Fitting a nanobody to a helical face of FliT

A helical surface that mixes exposed hydrocarbon with acidic and basic side chains poses a chemical problem: a binder must cover the greasy parts while leaving each charge either a partner or access to water. The target here, the flagellar protein FliT from Endozoicomonas, presents such a surface to a nanobody. Every structure and outcome below is predicted, and none rests on a binding measurement.

Target sequence: MKNPDIVKEKLQEAIHNLSTATRNKDWTTLEALDSEARQAIEDALENGSSPSEEVKRLLGDLQMLYQEMISACQLERDHIQEQLMASKRRQAAIDSYQQSDKSRG

Starting nanobody: QVQLVESGGGLVQAGGSLRLSCAASGFSISNNVLYWYRQAPGKEREWVAAITAGGLVKEYADSVKGRFTISRDNAKNTVYLQMNSLKPEDTAVYYCYVKHGEKYWGQGTQVTVSA

Backbone model:
């Protein structure tokens, strides 16, 4: 069985690291941190009985943090899509000008 | 029925400040990215700012960085836009936007910045 103090520290560390990576938009680090957080969750639940009240609070904090991470990913995807649409509009304008110039010329 | 209602717009002199609010009803905003857009007369609607569900990440258009701050109060189901150092080019109708399954727009609030 895992040491309860180590389990608590692992959960606290996972919350800190995931929060930091999310704020910094460090998506490559988030994959590794997600794996570590899942392990910490498994260790916290491995003891076969109900988690302590502090562990329950930390698991709740982590659950809310995952919701934040999902929304941060959605924002990043929306931002990229907007940049792509703007680039397509600029390309279309260039193409239209070149066709108009050829017709005149 | 999902609804977004903006308020707080008005007439202000250049250099002044305004705080816009967007109150949501019919759903909880707690899990959604919230956006502010604006549309000046004769121009296309443009993105202004966005905030993640818990507020850890905020993004701004280059034209408003350092002057505008987006925030949210999920308990009040409301998103805010604090607008400082306003310029005449900030004159527009400001819209709140969310994608919550479907796309929802508010009706907008007019901001007019005089020289």
């Amino acid at each position: 069985m895992k040491n309860p103090d180590i389990v608590k520290e692992k959960l606290q560390e996972a919350i800190h690291n995931l929060s930091t990576a999310t704020r910094n938009k460090d998506w490559t680090t988030l994959e590794a941190l997600d794996s570590e957080a899942r392990q910490a969750i498994e260790d916290a639940l491995e003891n076969g009985s109900s988690p302590s009240e502090e562990v329950k609070r930390l698991l709740g904090d982590l659950q809310m943090l995952y919701q934040e991470m999902i929304s941060a990913c959605q924002l990043e995807r929306d931002h990229i899509q907007e940049q792509l649409m703007a680039s397509k509009r600029r390309q279309a304008a260039i193409d239209s000008y070149q066709q108009s110039d050829k017709s005149r010329g | 029925q999902v609804q977004l209602v903006e308020s707080g717009g008005g007439l202000v002199q250049a250099g002044g400040s305004l705080r816009l609010s967007c109150a949501a009803s019919g759903f909880s905003i707690s899990n959604n990215v919230l956006y502010w857009y604006r549309q000046a007369p004769g121009k296309e609607r443009e993105w202004v700012a966005a905030i993640t569900a818990g507020g850890l990440v905020k993004e701004y258009a280059d034209s408003v960085k350092g002057r505008f701050t987006i925030s949210r109060d999920n308990a009040k189901n409301t998103v805010y836009l604090q607008m400082n150092s306003l310029k005449p080019e900030d004159t527009a109708v400001y819209y709140c936007y969310v994608k919550h399954g479907e796309k929802y727009w508010g009706q907008g609030t007019q901001v007019t910045v005089s020289a």

Numbering is sequential along each chain, with no antibody scheme. At the start, the binder's CDR2 loop hydrogen-bonds to target Glu68 through Thr52 and the backbone of Gly54 and Leu56. Binder Val33, Tyr35 and Ala50 gather around target Leu75. Tyr35 also hydrogen-bonds to target Asp78, and binder Glu59 forms a salt bridge with target Lys25. Each mutant is made from, and compared with, the working design, meaning the best so far. A swap is carried forward only where stated.

Leu56Phe comes out level with the starting design in the prediction. The ring keeps target Arg23 and Glu68 and trades Thr22 for Ser19 and Leu65, while binder Val57 also leaves Thr22. Gains and losses seem to cancel.

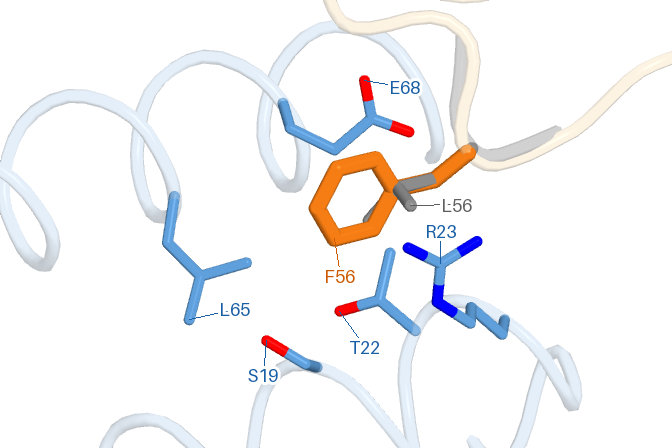
Leu56Phe, with the old side chain gray, the new one orange, and target Ser19, Thr22, Arg23, Leu65 and Glu68 blue. Here and below, any dashes link polar atoms that lie close in one sampled model; only those that persist from model to model count as bonds in the text.

Thr52Ser is superior by the score and joins the working design. Serine retains the hydrogen bond to target Glu68 and the contact with Ala72, but gives up Ser71 and Leu75. Elsewhere, binder Val57 gains target Ala72, and binder Glu59 reaches His79 while nearing the like-charged Glu76; binder Tyr35 and Leu56 lose Leu75 and Arg23, respectively. Removing a methyl group may let the loop settle more comfortably without sacrificing the hydroxyl.

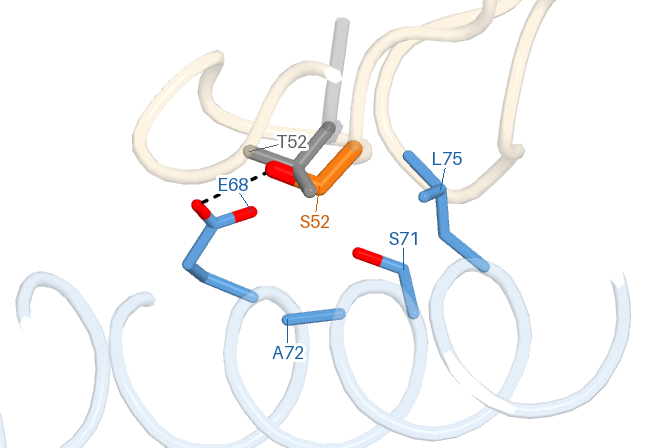
Thr52Ser beside target Glu68, Ser71, Ala72 and Leu75.

Ser52Arg falls far behind in the prediction. A salt bridge to target Glu68 replaces serine's hydrogen bond and Ala72 contact, and the nanobody adopts a different pose. Arginine is probably too long for the original arrangement, however suitable its charge.

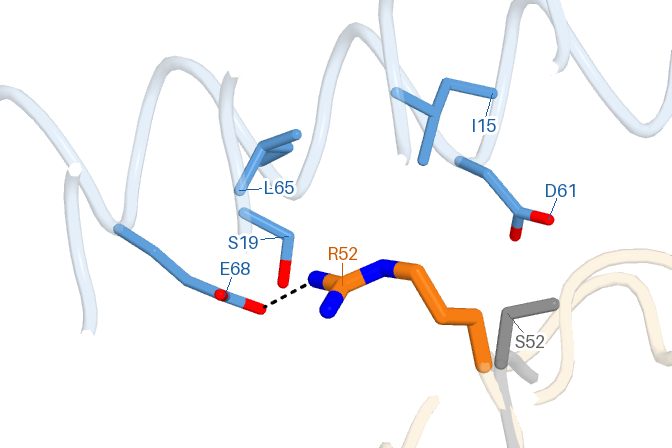
Ser52Arg, with the old binder laid onto the new pose, near target Ile15, Ser19, Asp61, Leu65 and Glu68.

In CDR1, Asn31Thr leaves the score about the same. Asparagine only grazes target Gln67 and Ser71, whereas threonine rests against Gln67, a small gain that apparently matters little.

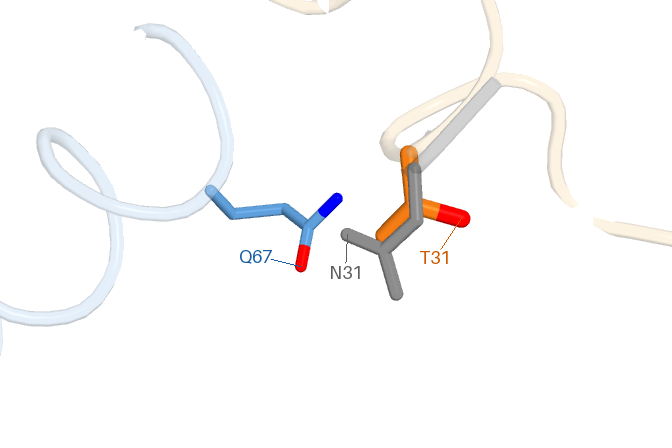
Asn31Thr beside target Gln67.

By the score, Val33Trp is far inferior. Valine sits against target Ser71 and Leu75, but with tryptophan the nanobody cannot be placed reliably. The likely reason is that an indole cannot fit where a small branched side chain meets the helix.

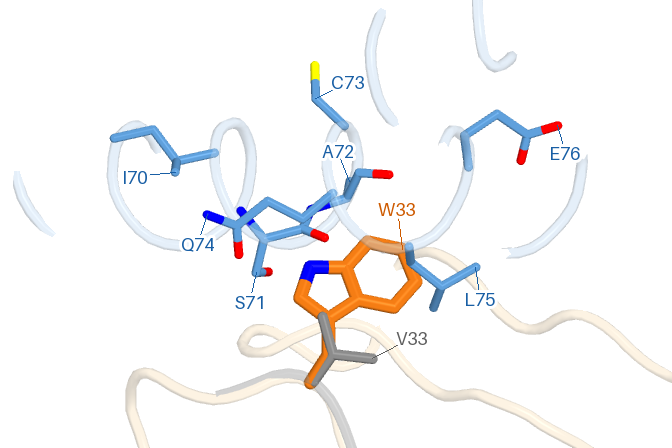
Val33Trp laid onto the earlier pose, with target Ile70 through Glu76.

With Leu56Lys, the mutant comes out far behind in the prediction. The backbone hydrogen bond to target Glu68 survives, but the side chain leaves Thr22 and lies against Arg23. Repulsion between the two positive charges plausibly compounds the lost packing.

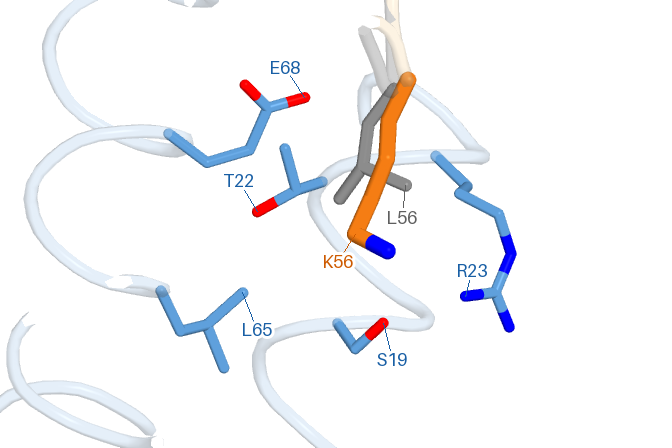
Leu56Lys among target Ser19, Thr22, Arg23, Leu65 and Glu68.

Leu34Met roughly ties with the working design. Neither side chain makes lasting contact with FliT, so this exchange of hydrophobic residues seems to leave the interface alone.

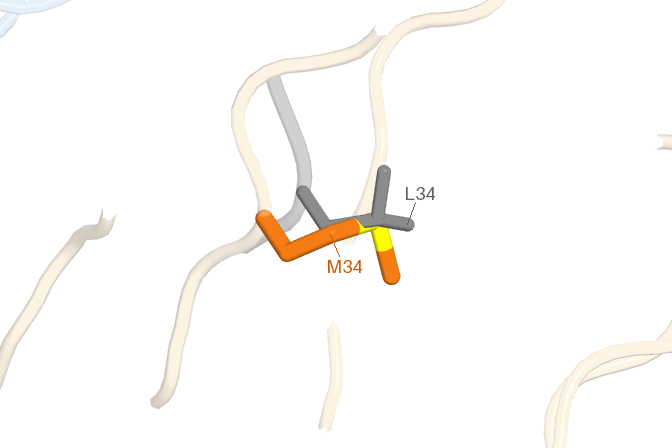
Leu34Met, with no target residue close enough to draw.

Gly54Leu comes out ahead in the prediction and is carried forward alongside Ser52. Glycine offers only a backbone hydrogen bond to target Glu68. Leucine preserves it and adds packing against Met64 and Glu68, which probably explains the gain. Methionine is a natural hydrophobic partner, and even glutamate has a hydrocarbon stem to lean on.

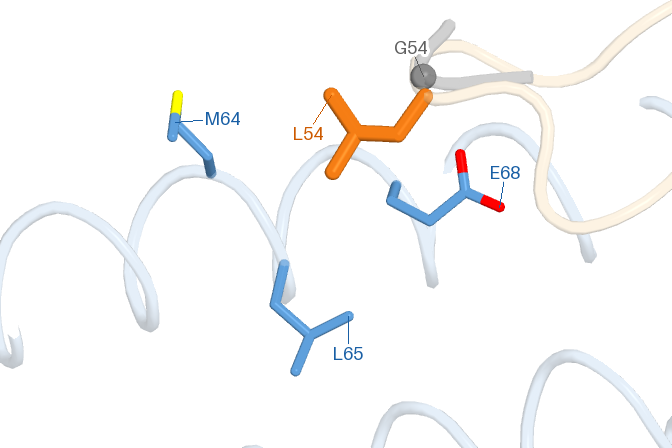
Gly54Leu beside target Met64, Leu65 and Glu68.

Asn31Thr, made in this new working design, brings no real change in the score. Both side chains now lie against target Gln67, so threonine appears to add nothing.

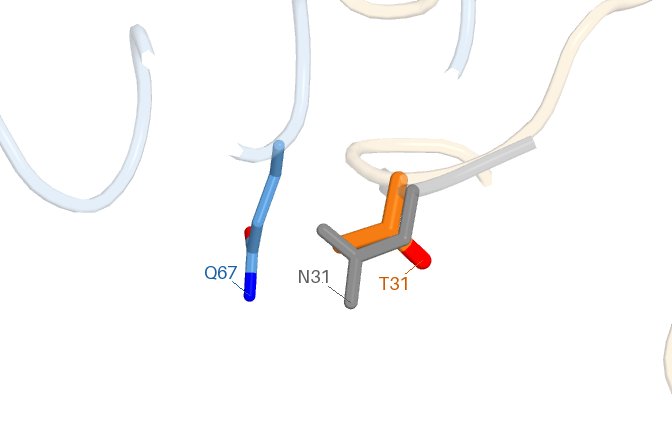
Asn31Thr with target Gln67.

Ile51Tyr proves far inferior by the score. Either residue only brushes target Leu75, yet binder Asn31 loses target Gln67 and binder Ser52 loses Ala72. The larger ring may disturb the nanobody's own packing and shift the loops, so a position can matter while scarcely meeting the target.

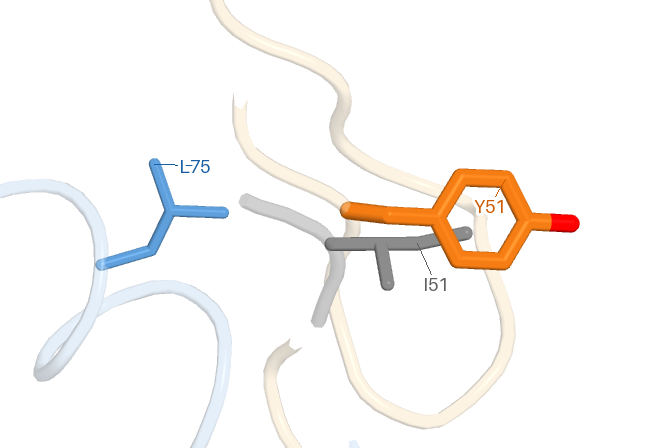
Ile51Tyr near target Leu75.

For Leu56Tyr, the prediction is about even. Leucine by now covers target Ser19, Thr22, Arg23 and Glu68. Tyrosine keeps these and adds Leu65, but loses the backbone hydrogen bond to Glu68, perhaps offsetting the extra coverage.

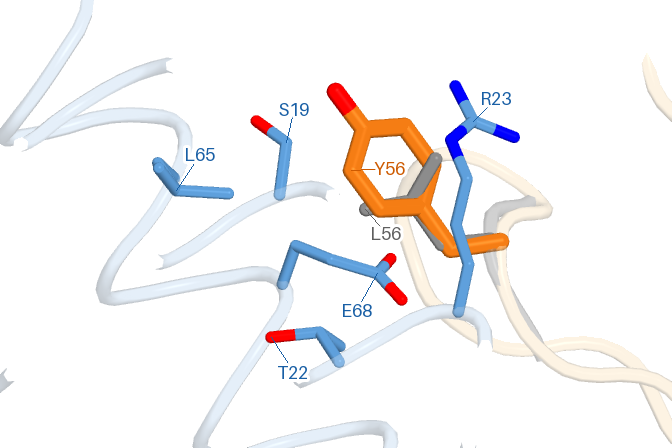
Leu56Tyr among target Ser19, Thr22, Arg23, Leu65 and Glu68.

Val57Ser lands far behind in the prediction. Valine nestles among target Thr22, Ala72 and Leu75; serine makes only glancing contacts, and binder Leu56 loses target Ser19. A small polar group seems a poor filler for this largely nonpolar patch.

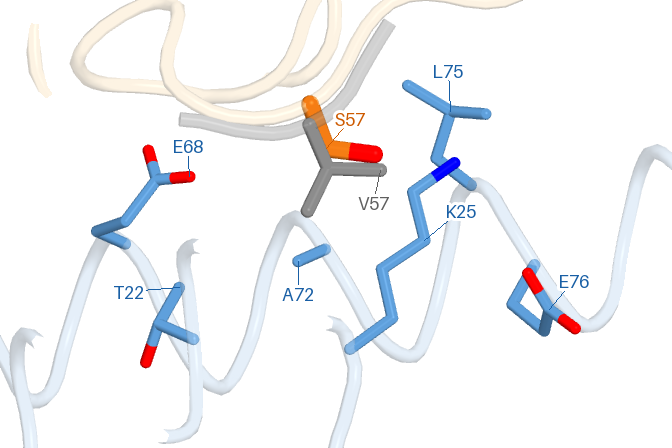
Val57Ser with target Thr22, Lys25, Glu68, Ala72, Leu75 and Glu76.

Gly55Arg is inferior by the score. Like glycine, arginine hardly reaches target Glu68, so no salt bridge forms, and binder Asn31 slips off target Gln67. The loop may depend on backbone angles that glycine adopts most easily.

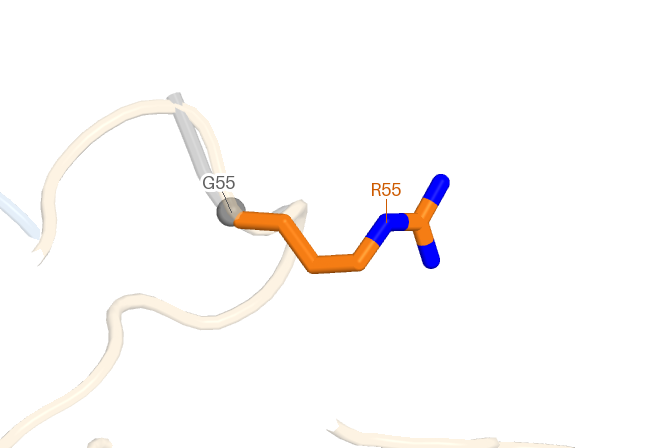
Gly55Arg, with no target residue near enough to show.

Glu59Val puts the mutant far behind in the prediction. Valine still meets target Leu75 and His79 and removes the like-charge pairing with Glu76, but forfeits the salt bridge to Lys25. Binder Trp47 also loses His79, while binder Leu54 gains target Leu65. The salt bridge is probably worth more than the nearby repulsion costs.

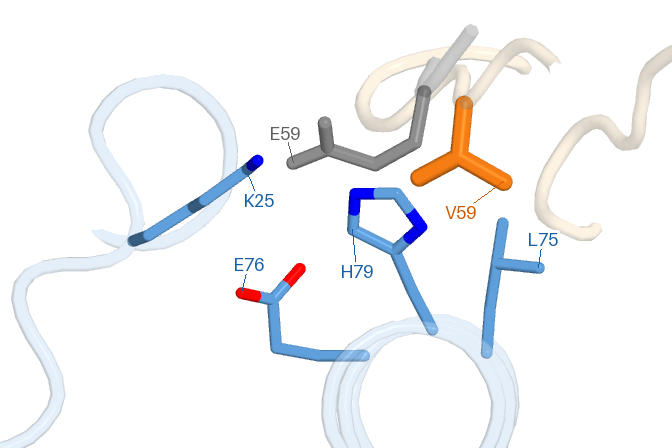
Glu59Val among target Lys25, Leu75, Glu76 and His79.

The Leu56Asn mutant is far inferior by the score. Asparagine adds hydrogen bonds to target Arg23 and Glu68 but abandons Ser19 and Thr22, and binder Asn31 loses target Gln67. New hydrogen bonds must compete with water, and here they seem not to repay the lost hydrophobic cover.

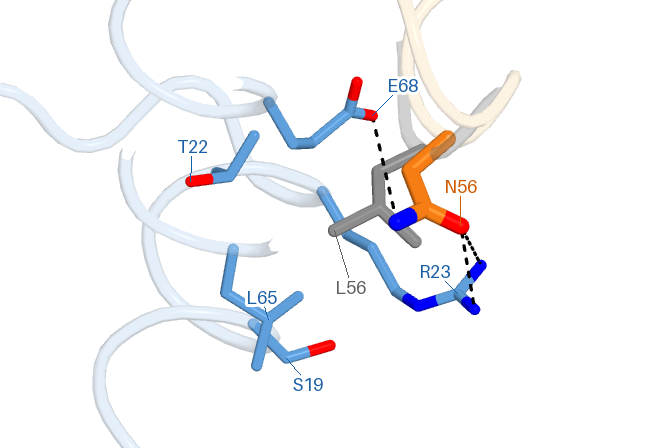
Leu56Asn with target Ser19, Thr22, Arg23, Leu65 and Glu68.

Leu56Phe, now in the presence of Ser52 and Leu54, is about level in the prediction. Like tyrosine, it retains leucine's packing partners and adds target Leu65 while dropping the backbone hydrogen bond to Glu68. There appears to be room for a ring but no net reward.

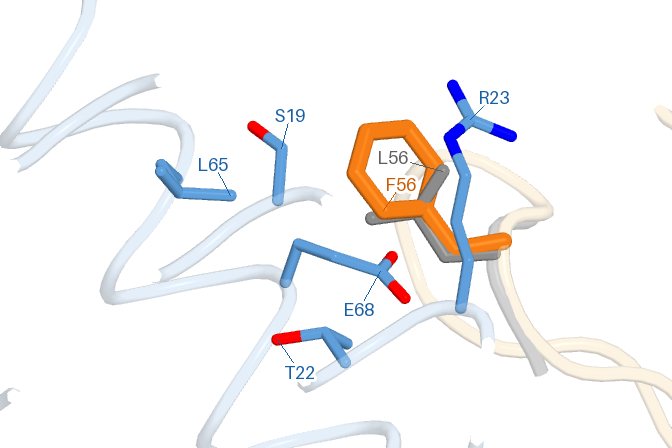
Leu56Phe beside target Ser19, Thr22, Arg23, Leu65 and Glu68.

Gly55Thr comes out far behind in the prediction. No dependable pose emerges, which glycine's faint contact with target Glu68 cannot explain. As with arginine, backbone strain is a plausible cause, perhaps worsened by threonine's branching close to the main chain.

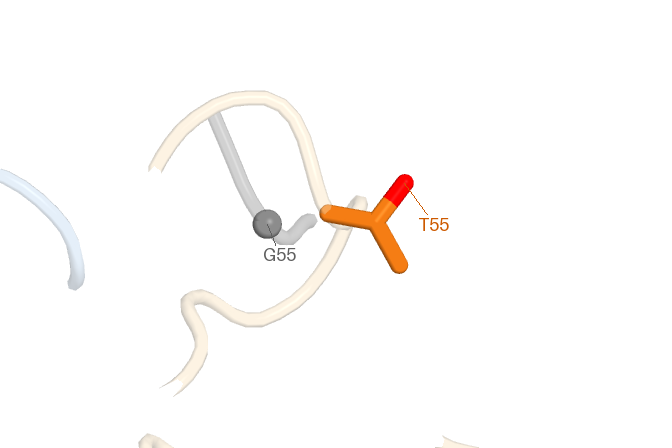
Gly55Thr, with no target residue within drawing distance.

By the score, Val57Thr is far inferior. Threonine keeps target Leu75 but loses Thr22 and Ala72, and binder Leu56 lets go of Ser19 and Thr22. Because threonine is nearly valine's shape, this suggests that polarity, and not just size, also underlies the serine result.

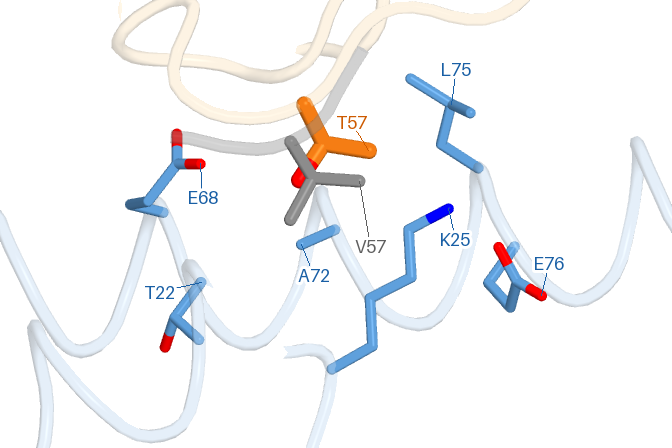
Val57Thr with target Thr22, Lys25, Glu68, Ala72, Leu75 and Glu76.

Leu54Pro drops far behind in the prediction. Leucine lies against target Met64 and Glu68, whereas the proline mutant has no trustworthy placement. Proline restricts the backbone and lacks an amide hydrogen, so it probably disrupts the hydrogen bond to Glu68 that both glycine and leucine make.

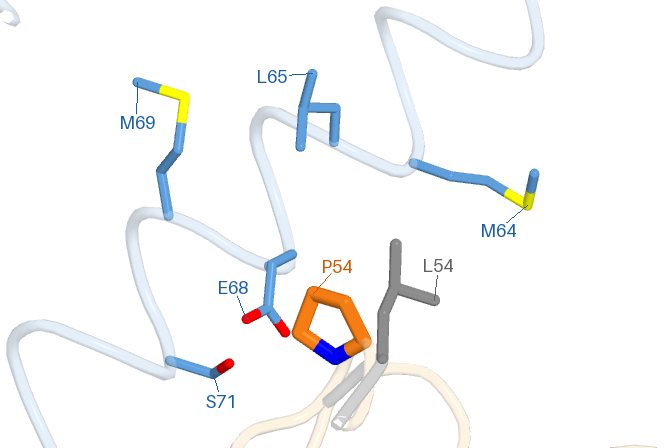
Leu54Pro laid onto the earlier pose, with target Met64, Leu65, Glu68, Met69 and Ser71.

The best design overall carries Thr52Ser and Gly54Leu. It comes out far ahead of the start in the prediction, although its interface is modelled with only moderate confidence.

Final nanobody: QVQLVESGGGLVQAGGSLRLSCAASGFSISNNVLYWYRQAPGKEREWVAAISALGLVKEYADSVKGRFTISRDNAKNTVYLQMNSLKPEDTAVYYCYVKHGEKYWGQGTQVTVSA

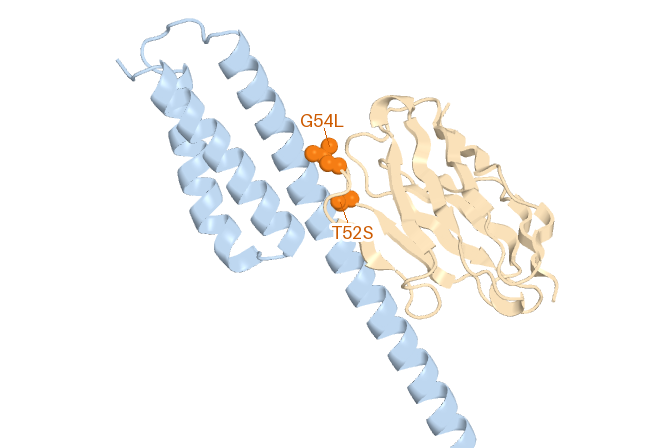
The final complex, with FliT pale blue, the nanobody pale orange, and the Ser52 and Leu54 side chains as orange spheres.

The predictions favor a binder whose CDR2 surrounds target Glu68 with hydrogen bonds, from a small Ser52 and the backbone of residues 53, 54 and 56, and flanks them with hydrophobic packing. That means leucine at 54 against target Met64, leucine or an aromatic ring at 56 over Ser19, Thr22 and Arg23, and valine at 57 among Thr22, Ala72 and Leu75. They also favor a compact Val33 beside target Leu75 and an acidic Glu59 facing target Lys25. Binder Tyr35, Trp47 and Ala50 contribute contacts but remain untested, while positions 31 and 34 tolerate the mild swaps tried.

The predictions disfavor bulk at binder positions 33, 51 and 52, proline at 54, replacing Gly55, lysine or asparagine at 56, a hydroxyl at 57, and valine in place of the acid at 59. On this surface, an added salt bridge or hydrogen bond is not expected to help if it costs the loop its fit.